Target, a DUF4844 domain-containing protein from Hymenobacter: MNGLIHKLEAYKSRDNFPVKEWANRGLMPSDDDIRQGMNLAVSEFADFLIAQISDGTIEPVDLQDKVQEYFDERDNYDFDTEEREYIVDVQCELVQLVGVNCGDLLF
Starting binder, a 69-residue minibinder: MTLEEMKAEIDVVQDALFKELMSLKRRLAQGRLSGEEEREAEERIAEIKVLMPIYKVKRKDVLERLAAR

The predicted pose of the binder on its target:
């Protein structure tokens, strides 16, 4: 539990969208303020996951459903399609840590 | 049309493009498509990838005009 929460918290304290990585994706980097917002979106998702697993009573299948609910309820209009796809790629890294199958999620 | 209305229309198109893109990528990854269905999905992804930077530019222009008010 503590090791898992530590791994999730690491995503809150790093740059998940470093300028140099955008070229590897065939993209021009978004502006600094936009990339800061993208990192905030990852941090908010990490906090959501930490809250779910810290409950101690949530079953794995219930976690999958809660993650799907999170995505169903979010407004994506702060980011364009390229930014949204990149954010989802990082969010998929996070859900794999907690045993959620990203391939079963609907975005 | 107001800048707010223009942004709303762009957001709708971008959301639709994103959702279709993610659906196509998921279906390809699941490995259940025929060879023809895979080709059609890949062609549609390529079309979406052409549209994405076009709408990125449109959105950026509208946002800059909104910020200038």
């Amino acid at each position: 539990m503590n090791g898992l929460i530590h791994k999730l918290e690491a995503y809150k304290s790093r740059d998940n969208f470093p300028v140099k990585e955008w070229a590897n994706r065939g993209l021009m980097p978004s502006d600094d303020d936009i990339r800061q917002g993208m990192n905030l979106a990852v941090s908010e998702f990490a906090d959501f996951l930490i809250a779910q697993i810290s409950d101690g009573t949530i079953e794995p299948v219930d976690l999958q459903d809660k993650v799907q609910e999170y995505f169903d309820e979010r407004d994506n209009y702060d980011f364009d399609t390229e930014e949204r796809e990149y954010i989802v790629d990082v969010q998929c890294e996070l859900v794999q840590l907690v045993g959620v199958n990203c391939g079963d999620l609907l975005f | 049309m107001t800048l707010e209305e223009m942004k709303a229309e762009i957001d709708v198109v971008q959301d639709a493009l994103f959702k279709e893109l993610m659906s196509l990528k998921r279906r390809l990854a699941q490995g259940r498509l025929s060879g023809e269905e895979e080709r059609e999905a890949e062609e549609r992804i390529a079309e979406i990838k052409v549209l994405m930077p076009i709408y990125k530019v449109k959105r950026k222009d509208v946002l800059e005009r909104l910020a200038a008010r």

The binder lies against one patch of the target. Part of that patch is helical and rich in acid: target residues E82, E83, E85 and D89, with T81, R84 and V88 among them. Beside it run the loop residues Y77, D78, F79 and D80, and the chain's end, C102 to F107, closes the site with F107 as its aromatic landmark. Two binder helices cover this surface. On helix 1, D11 and D15 rest against the target's Y77, Q14 sits by D80 and makes a backbone hydrogen bond to T81, F18 and M22 reach V88 and F107, L21 touches E85, K25 forms a salt bridge with E85, and R26 lies over G103 and L106. On helix 2, K49 also pairs with E85, M52 covers T81 and E82, K56 forms salt bridges with D80, E82 and E83, and R59 hydrogen-bonds to the backbone of Y77 and D78. Every structure and every binding effect described here is computed; none has been measured in a laboratory.

The first design makes one replacement in the starting binder, D15G, in the middle of helix 1. It is predicted to bind far worse. D15 lies against the target's Y77, whereas G15 has only a slight contact with R84, and F18 loses its contact with T81. Glycine has no side chain to offer and tends to loosen a helix, which probably accounts for much of the loss.

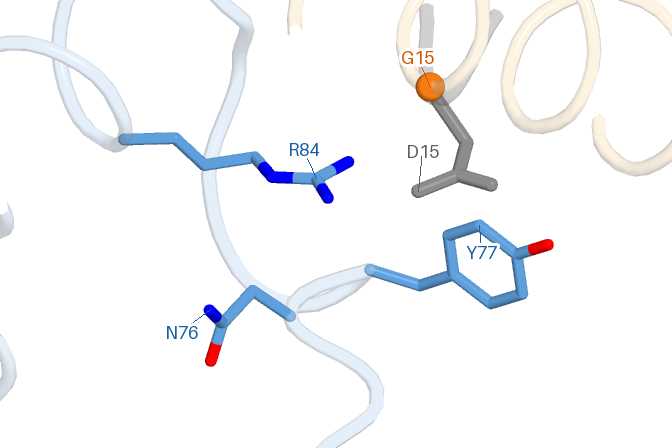
D15G, with the old side chain in gray, the new residue in orange and target residues N76, Y77 and R84 in blue. Dashes in these pictures mark polar contacts in a single prediction; the description keeps to bonds found in a majority of the models.

The next design carries two replacements on helix 1, L17D and L21E. It is predicted to bind far worse than the starting binder, which remains the current lead. L17 only grazes the target's T81, while L21 packs against E85. With both acids in place, the model no longer settles on a reliable way of docking. A likely reason is charge: E21 would put a negative group near the target's own E85. The two changes were made together, so their shares can't be separated.

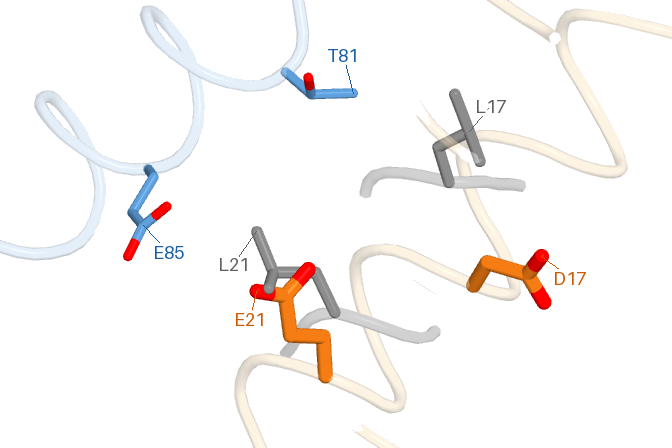
L17D and L21E, shown with target residues T81 and E85.

Another pair follows, one on each helix: R26N and K49F. This design is predicted to bind better, and it becomes the current lead. N26 keeps the contact with the target's G103 but gives up L106. F49 trades the salt bridge with E85 for packing against L27. Elsewhere, M22 now touches E85 and K25 adds a salt bridge with D89, while F18 lets go of T81. The extra pairing of K25 with an acid may help, but nothing here shows which replacement deserves the credit.

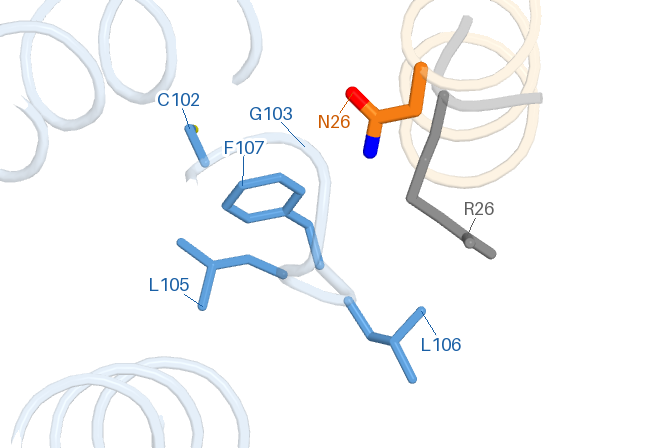
R26N, shown with target residues C102, G103, L105, L106 and F107.

On this lead, P53A changes a helix 2 residue at the edge of the interface. The design is predicted to bind far worse. Proline and alanine alike make only a glancing contact with the target's E82, so the site itself explains little. The differences lie further off: F18 regains T81, but M22 loses V88, and K56 loses both its hydrogen bond to S30 and its packing on D80. Those losses may contribute, though why this replacement should cause them is unclear.

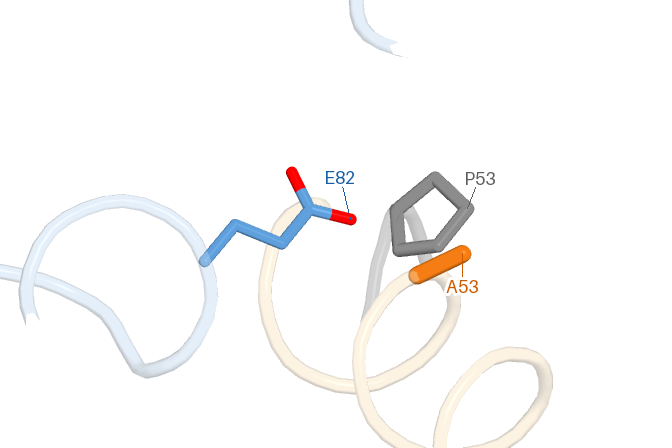
P53A, shown with target residue E82.

One position earlier on helix 2, the replacement is M52Y. It too is predicted to bind far worse than the current lead. M52 spans the target's T81 and E82; Y52 holds on to T81 alone. Q14 loses its backbone hydrogen bond to T81, and M22 drops its contacts with E85 and V88. Tyrosine is the bulkier side chain, and it may simply be too large for the space between the helices and the target.

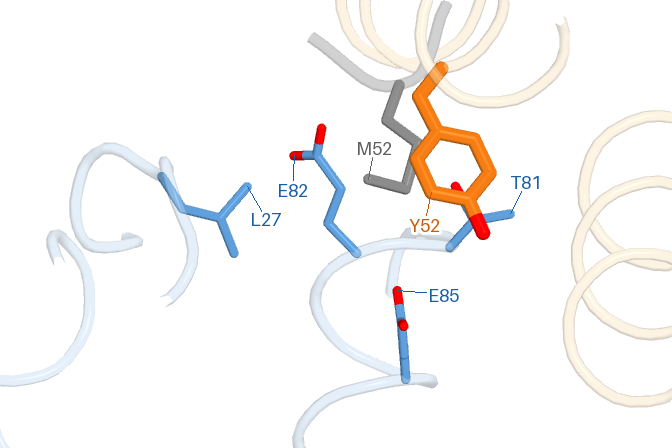
M52Y, shown with target residues L27, T81, E82 and E85.

Back on helix 1, Q14V is tried. Its predicted binding is far worse, and the complex is no longer modelled with any certainty. In the lead, Q14 packs against the target's D80 while its backbone hydrogen-bonds to T81. The side chain does not make that hydrogen bond, so the replacement does not remove it directly. Valine does, however, put a greasy, nonpolar group beside a charged aspartate, which is a plausible reason for the drop.

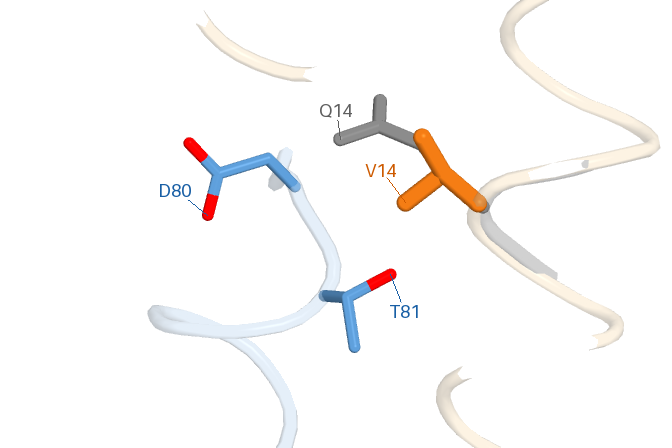
Q14V, laid onto the earlier design's pose, with target residues D80 and T81.

D11M, one helical turn before D15, swaps an acid for a long nonpolar side chain. The design is predicted to bind far worse than the current lead. D11 rests against the target's Y77, and with M11 the predicted docking becomes unreliable. Methionine could in principle pack on an aromatic ring, so the result suggests that the polar, charged character of D11 matters here.

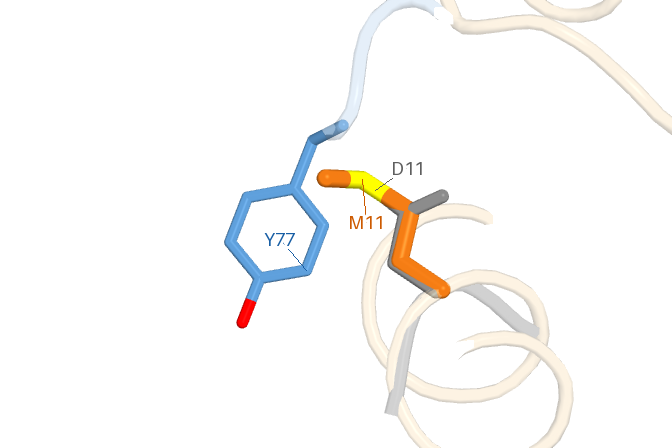
D11M, laid onto the earlier design's pose, with target residue Y77.

Two replacements come next, N26S on helix 1 and R59V on helix 2. Together they are predicted to bind far worse. N26 packs on the target's G103; R59 packs on F79 and hydrogen-bonds to the backbone of Y77 and D78. Neither new residue is placed dependably. Valine cannot form the hydrogen bonds that arginine makes, which probably hurts, but the part played by S26 is unknown.

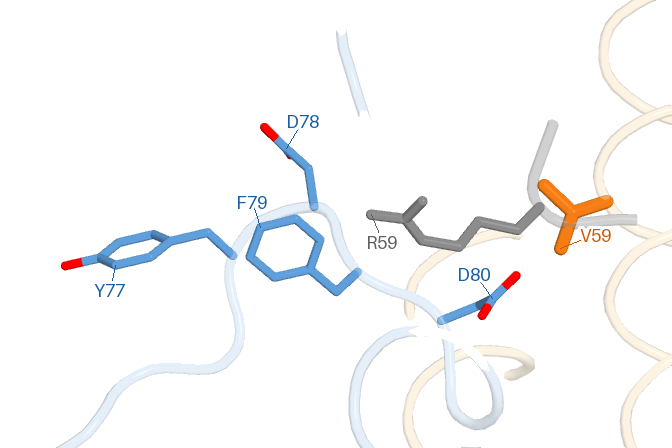
R59V, shown with target residues Y77, D78, F79 and D80.

The pair K7L and K25R alters two lysines of helix 1, and the design is predicted to bind far worse than the current lead. K7 brushes the target's Y77, and L7 has no lasting contact. R25 does what K25 did, pairing with E85 and D89 despite the target's R25 close by, and it also packs on E85. The damage appears elsewhere: K56 loses D80, R59 loses its hydrogen bond to the backbone of D78, and K60 loses a salt bridge with D31. These lost polar contacts may outweigh what R25 retains, but the two replacements cannot be judged apart.

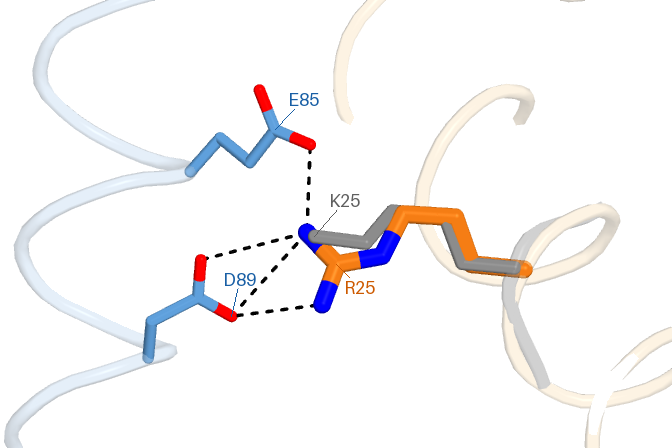
K25R, shown with target residues E85 and D89.

K25H and M52Q are then combined. Again the design is predicted to bind far worse, with no dependable placement on the target. K25 bridges E85 and D89, and M52 covers T81 and E82. Histidine is mostly uncharged near neutral pH, so it is probably a weaker partner for two acids. Whether glutamine at 52 does harm of its own remains open.

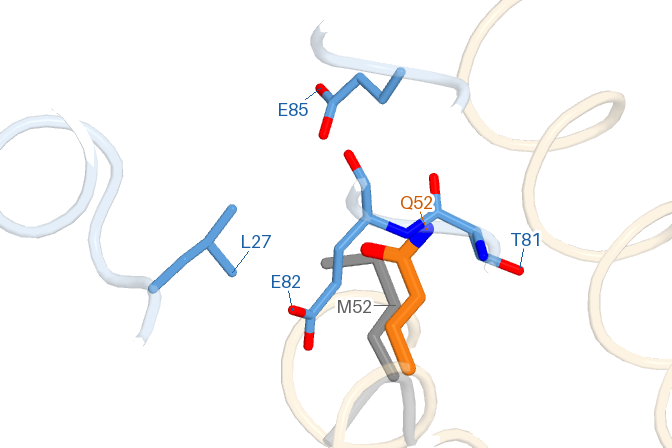
M52Q, laid onto the earlier design's pose, with target residues L27, T81, E82 and E85.

F18I and K25R, both on helix 1, make up the next design. It is predicted to bind far worse than the current lead. F18 is a central contact, touching the target's R84, E85, V88 and F107, and the model finds no trustworthy pose once it is gone. Isoleucine is greasy but has no aromatic ring to set against F107, a likely part of the problem. K25R is present as well, so F18I cannot take all the blame.

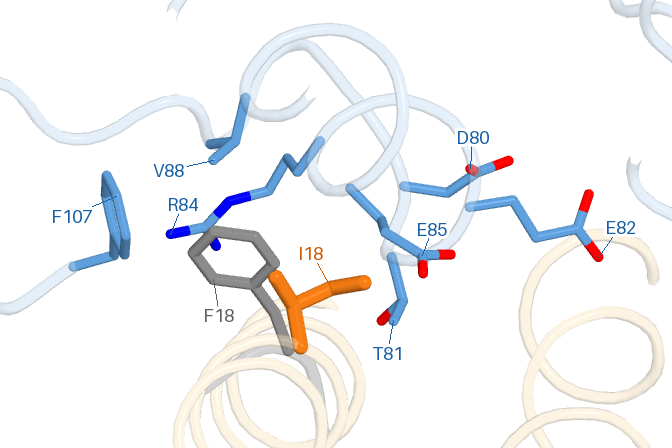
F18I, laid onto the earlier design's pose, with target residues D80, T81, E82, R84, E85, V88 and F107.

F18 changes again in F18A, this time with Q30S near the end of helix 1. The predicted binding is far worse, and the docking is again uncertain. Alanine is too small to fill the place of phenylalanine beside V88 and F107, which probably matters more than Q30's slight contact with G103. That weighting is an inference, since the two replacements were not separated.

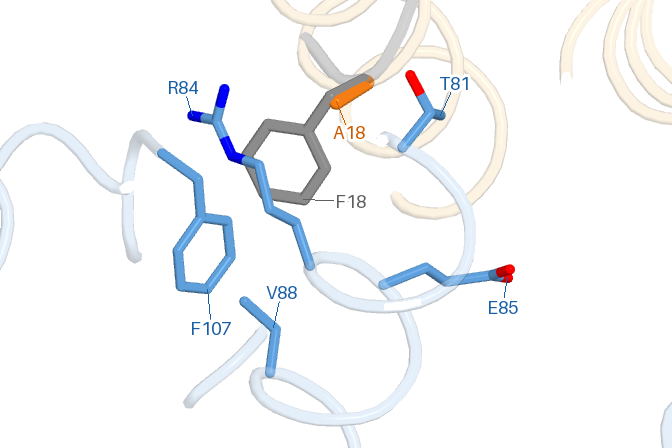
F18A, laid onto the earlier design's pose, with target residues T81, R84, E85, V88 and F107.

N26H stands alone at the position facing the target's chain end. It is predicted to bind worse than the current lead, though the drop is smaller than in most designs so far. H26 still packs on G103 and even gains a hydrogen bond to that residue's backbone. The contacts therefore don't explain the result.

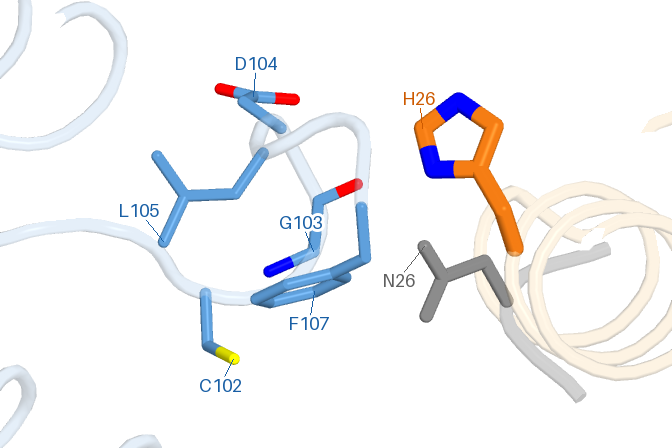
N26H, shown with target residues C102, G103, D104, L105 and F107.

M52A and P53A trim two neighbors on helix 2. This design is predicted to bind better, and it takes over as the current lead. A52 keeps T81 and gives up E82, while A53 grazes E82 just as P53 does. So the direct contacts shrink slightly, and they don't account for the gain. P53A on its own was predicted to be harmful, so its effect seems to depend on what sits at 52. M52A has not been tested alone.

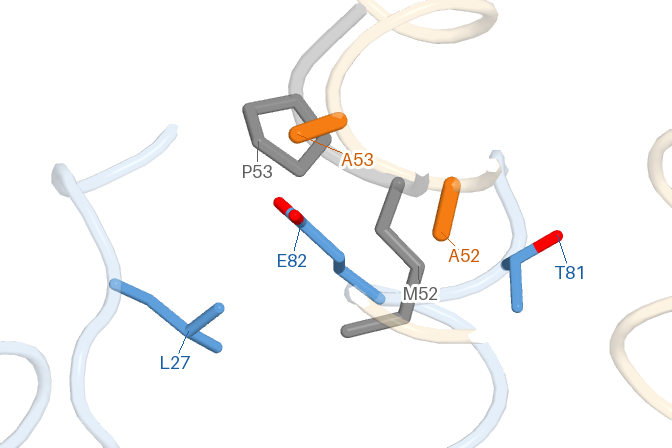
M52A and P53A, shown with target residues L27, T81 and E82.

L21M on helix 1 joins R59M on helix 2 in the following design, which is predicted to bind worse than the new lead. M21 packs on the target's E85 just as L21 does. M59 has no lasting contact, so the hydrogen bonds to the backbone of Y77 and D78 disappear. F18 gains T81 and A52 gains E82, but K56 loses its salt bridges with E82 and E83. Methionine cannot replace arginine's polar contacts, which is the likelier source of the loss, though L21M is not cleared.

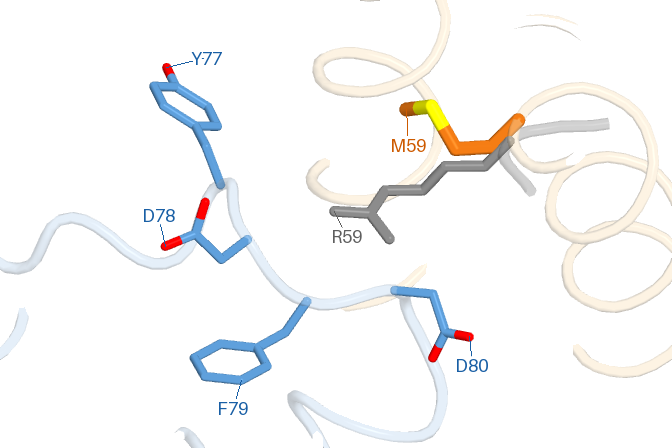
R59M, shown with target residues Y77, D78, F79 and D80.

Finally, F49R returns a positive charge to position 49 on helix 2. The design is predicted to bind better and becomes the current lead. F49 packs on the target's E85; R49 forms a salt bridge with it. A52 and K56 also gain packing on E82. Placing a positive group opposite an acid is a natural explanation, and here the replacement stands alone.

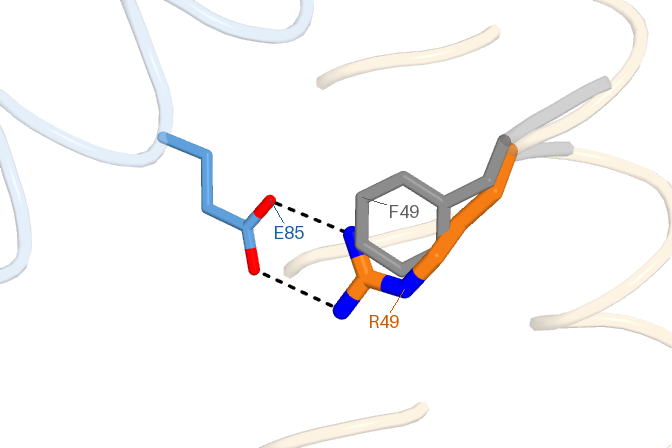
F49R, shown with target residue E85.

That last design is the best of the run, and it is predicted to bind far better than the starting binder. It differs from it by R26N, K49R, M52A and P53A.

Final binder: MTLEEMKAEIDVVQDALFKELMSLKNRLAQGRLSGEEEREAEERIAEIRVLAAIYKVKRKDVLERLAAR

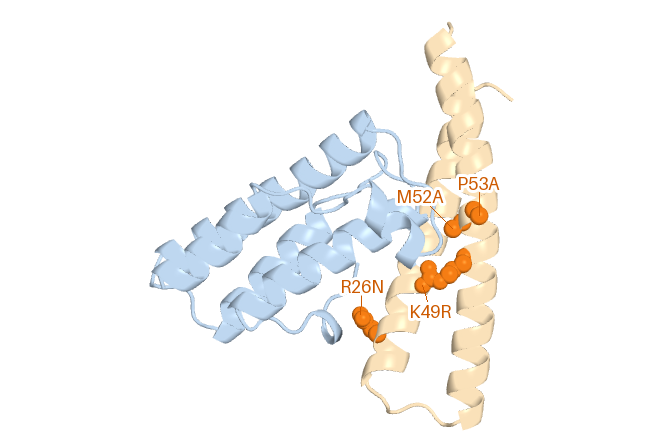
The whole final complex, with the target in pale blue, the binder in pale orange and the side chains that differ from the start as orange spheres.

What the predictions favor is a binder that matches this site's mix of acids, exposed backbone and one greasy corner. Near the target's Y77 and D80, helix 1 does best with polar side chains: D11, Q14 and D15 each failed when replaced singly, by methionine, valine and glycine. The greasy corner at V88 and F107 appears to want a large aromatic at 18, since isoleucine and alanine both failed there, though always alongside another change. L21 is best kept nonpolar and certainly not made acidic on present evidence, again with partners clouding the picture.

Against the acids, positive charge is the theme. R49 facing E85 is the clearest case, as it improved on phenylalanine by itself; arginine was never compared directly with the original lysine. K25, paired with E85 and D89, is safest left as lysine, because no design that changed it did well, though none changed it alone. K56, facing D80 and E82, was never replaced, but its contacts often weakened in designs that fared badly. R59 seems valuable for its hydrogen bonds to the backbone of Y77 and D78, and both nonpolar substitutes came with losses.

At 26, asparagine is preferred to histidine, and in the final model it hydrogen-bonds to the backbone of L105. At 52, tyrosine is too much; alanine works together with alanine at 53, a pair best treated as a unit. The things to avoid are acids facing E85, bulk at 52, and greasy replacements where the binder meets the target's charged or backbone groups.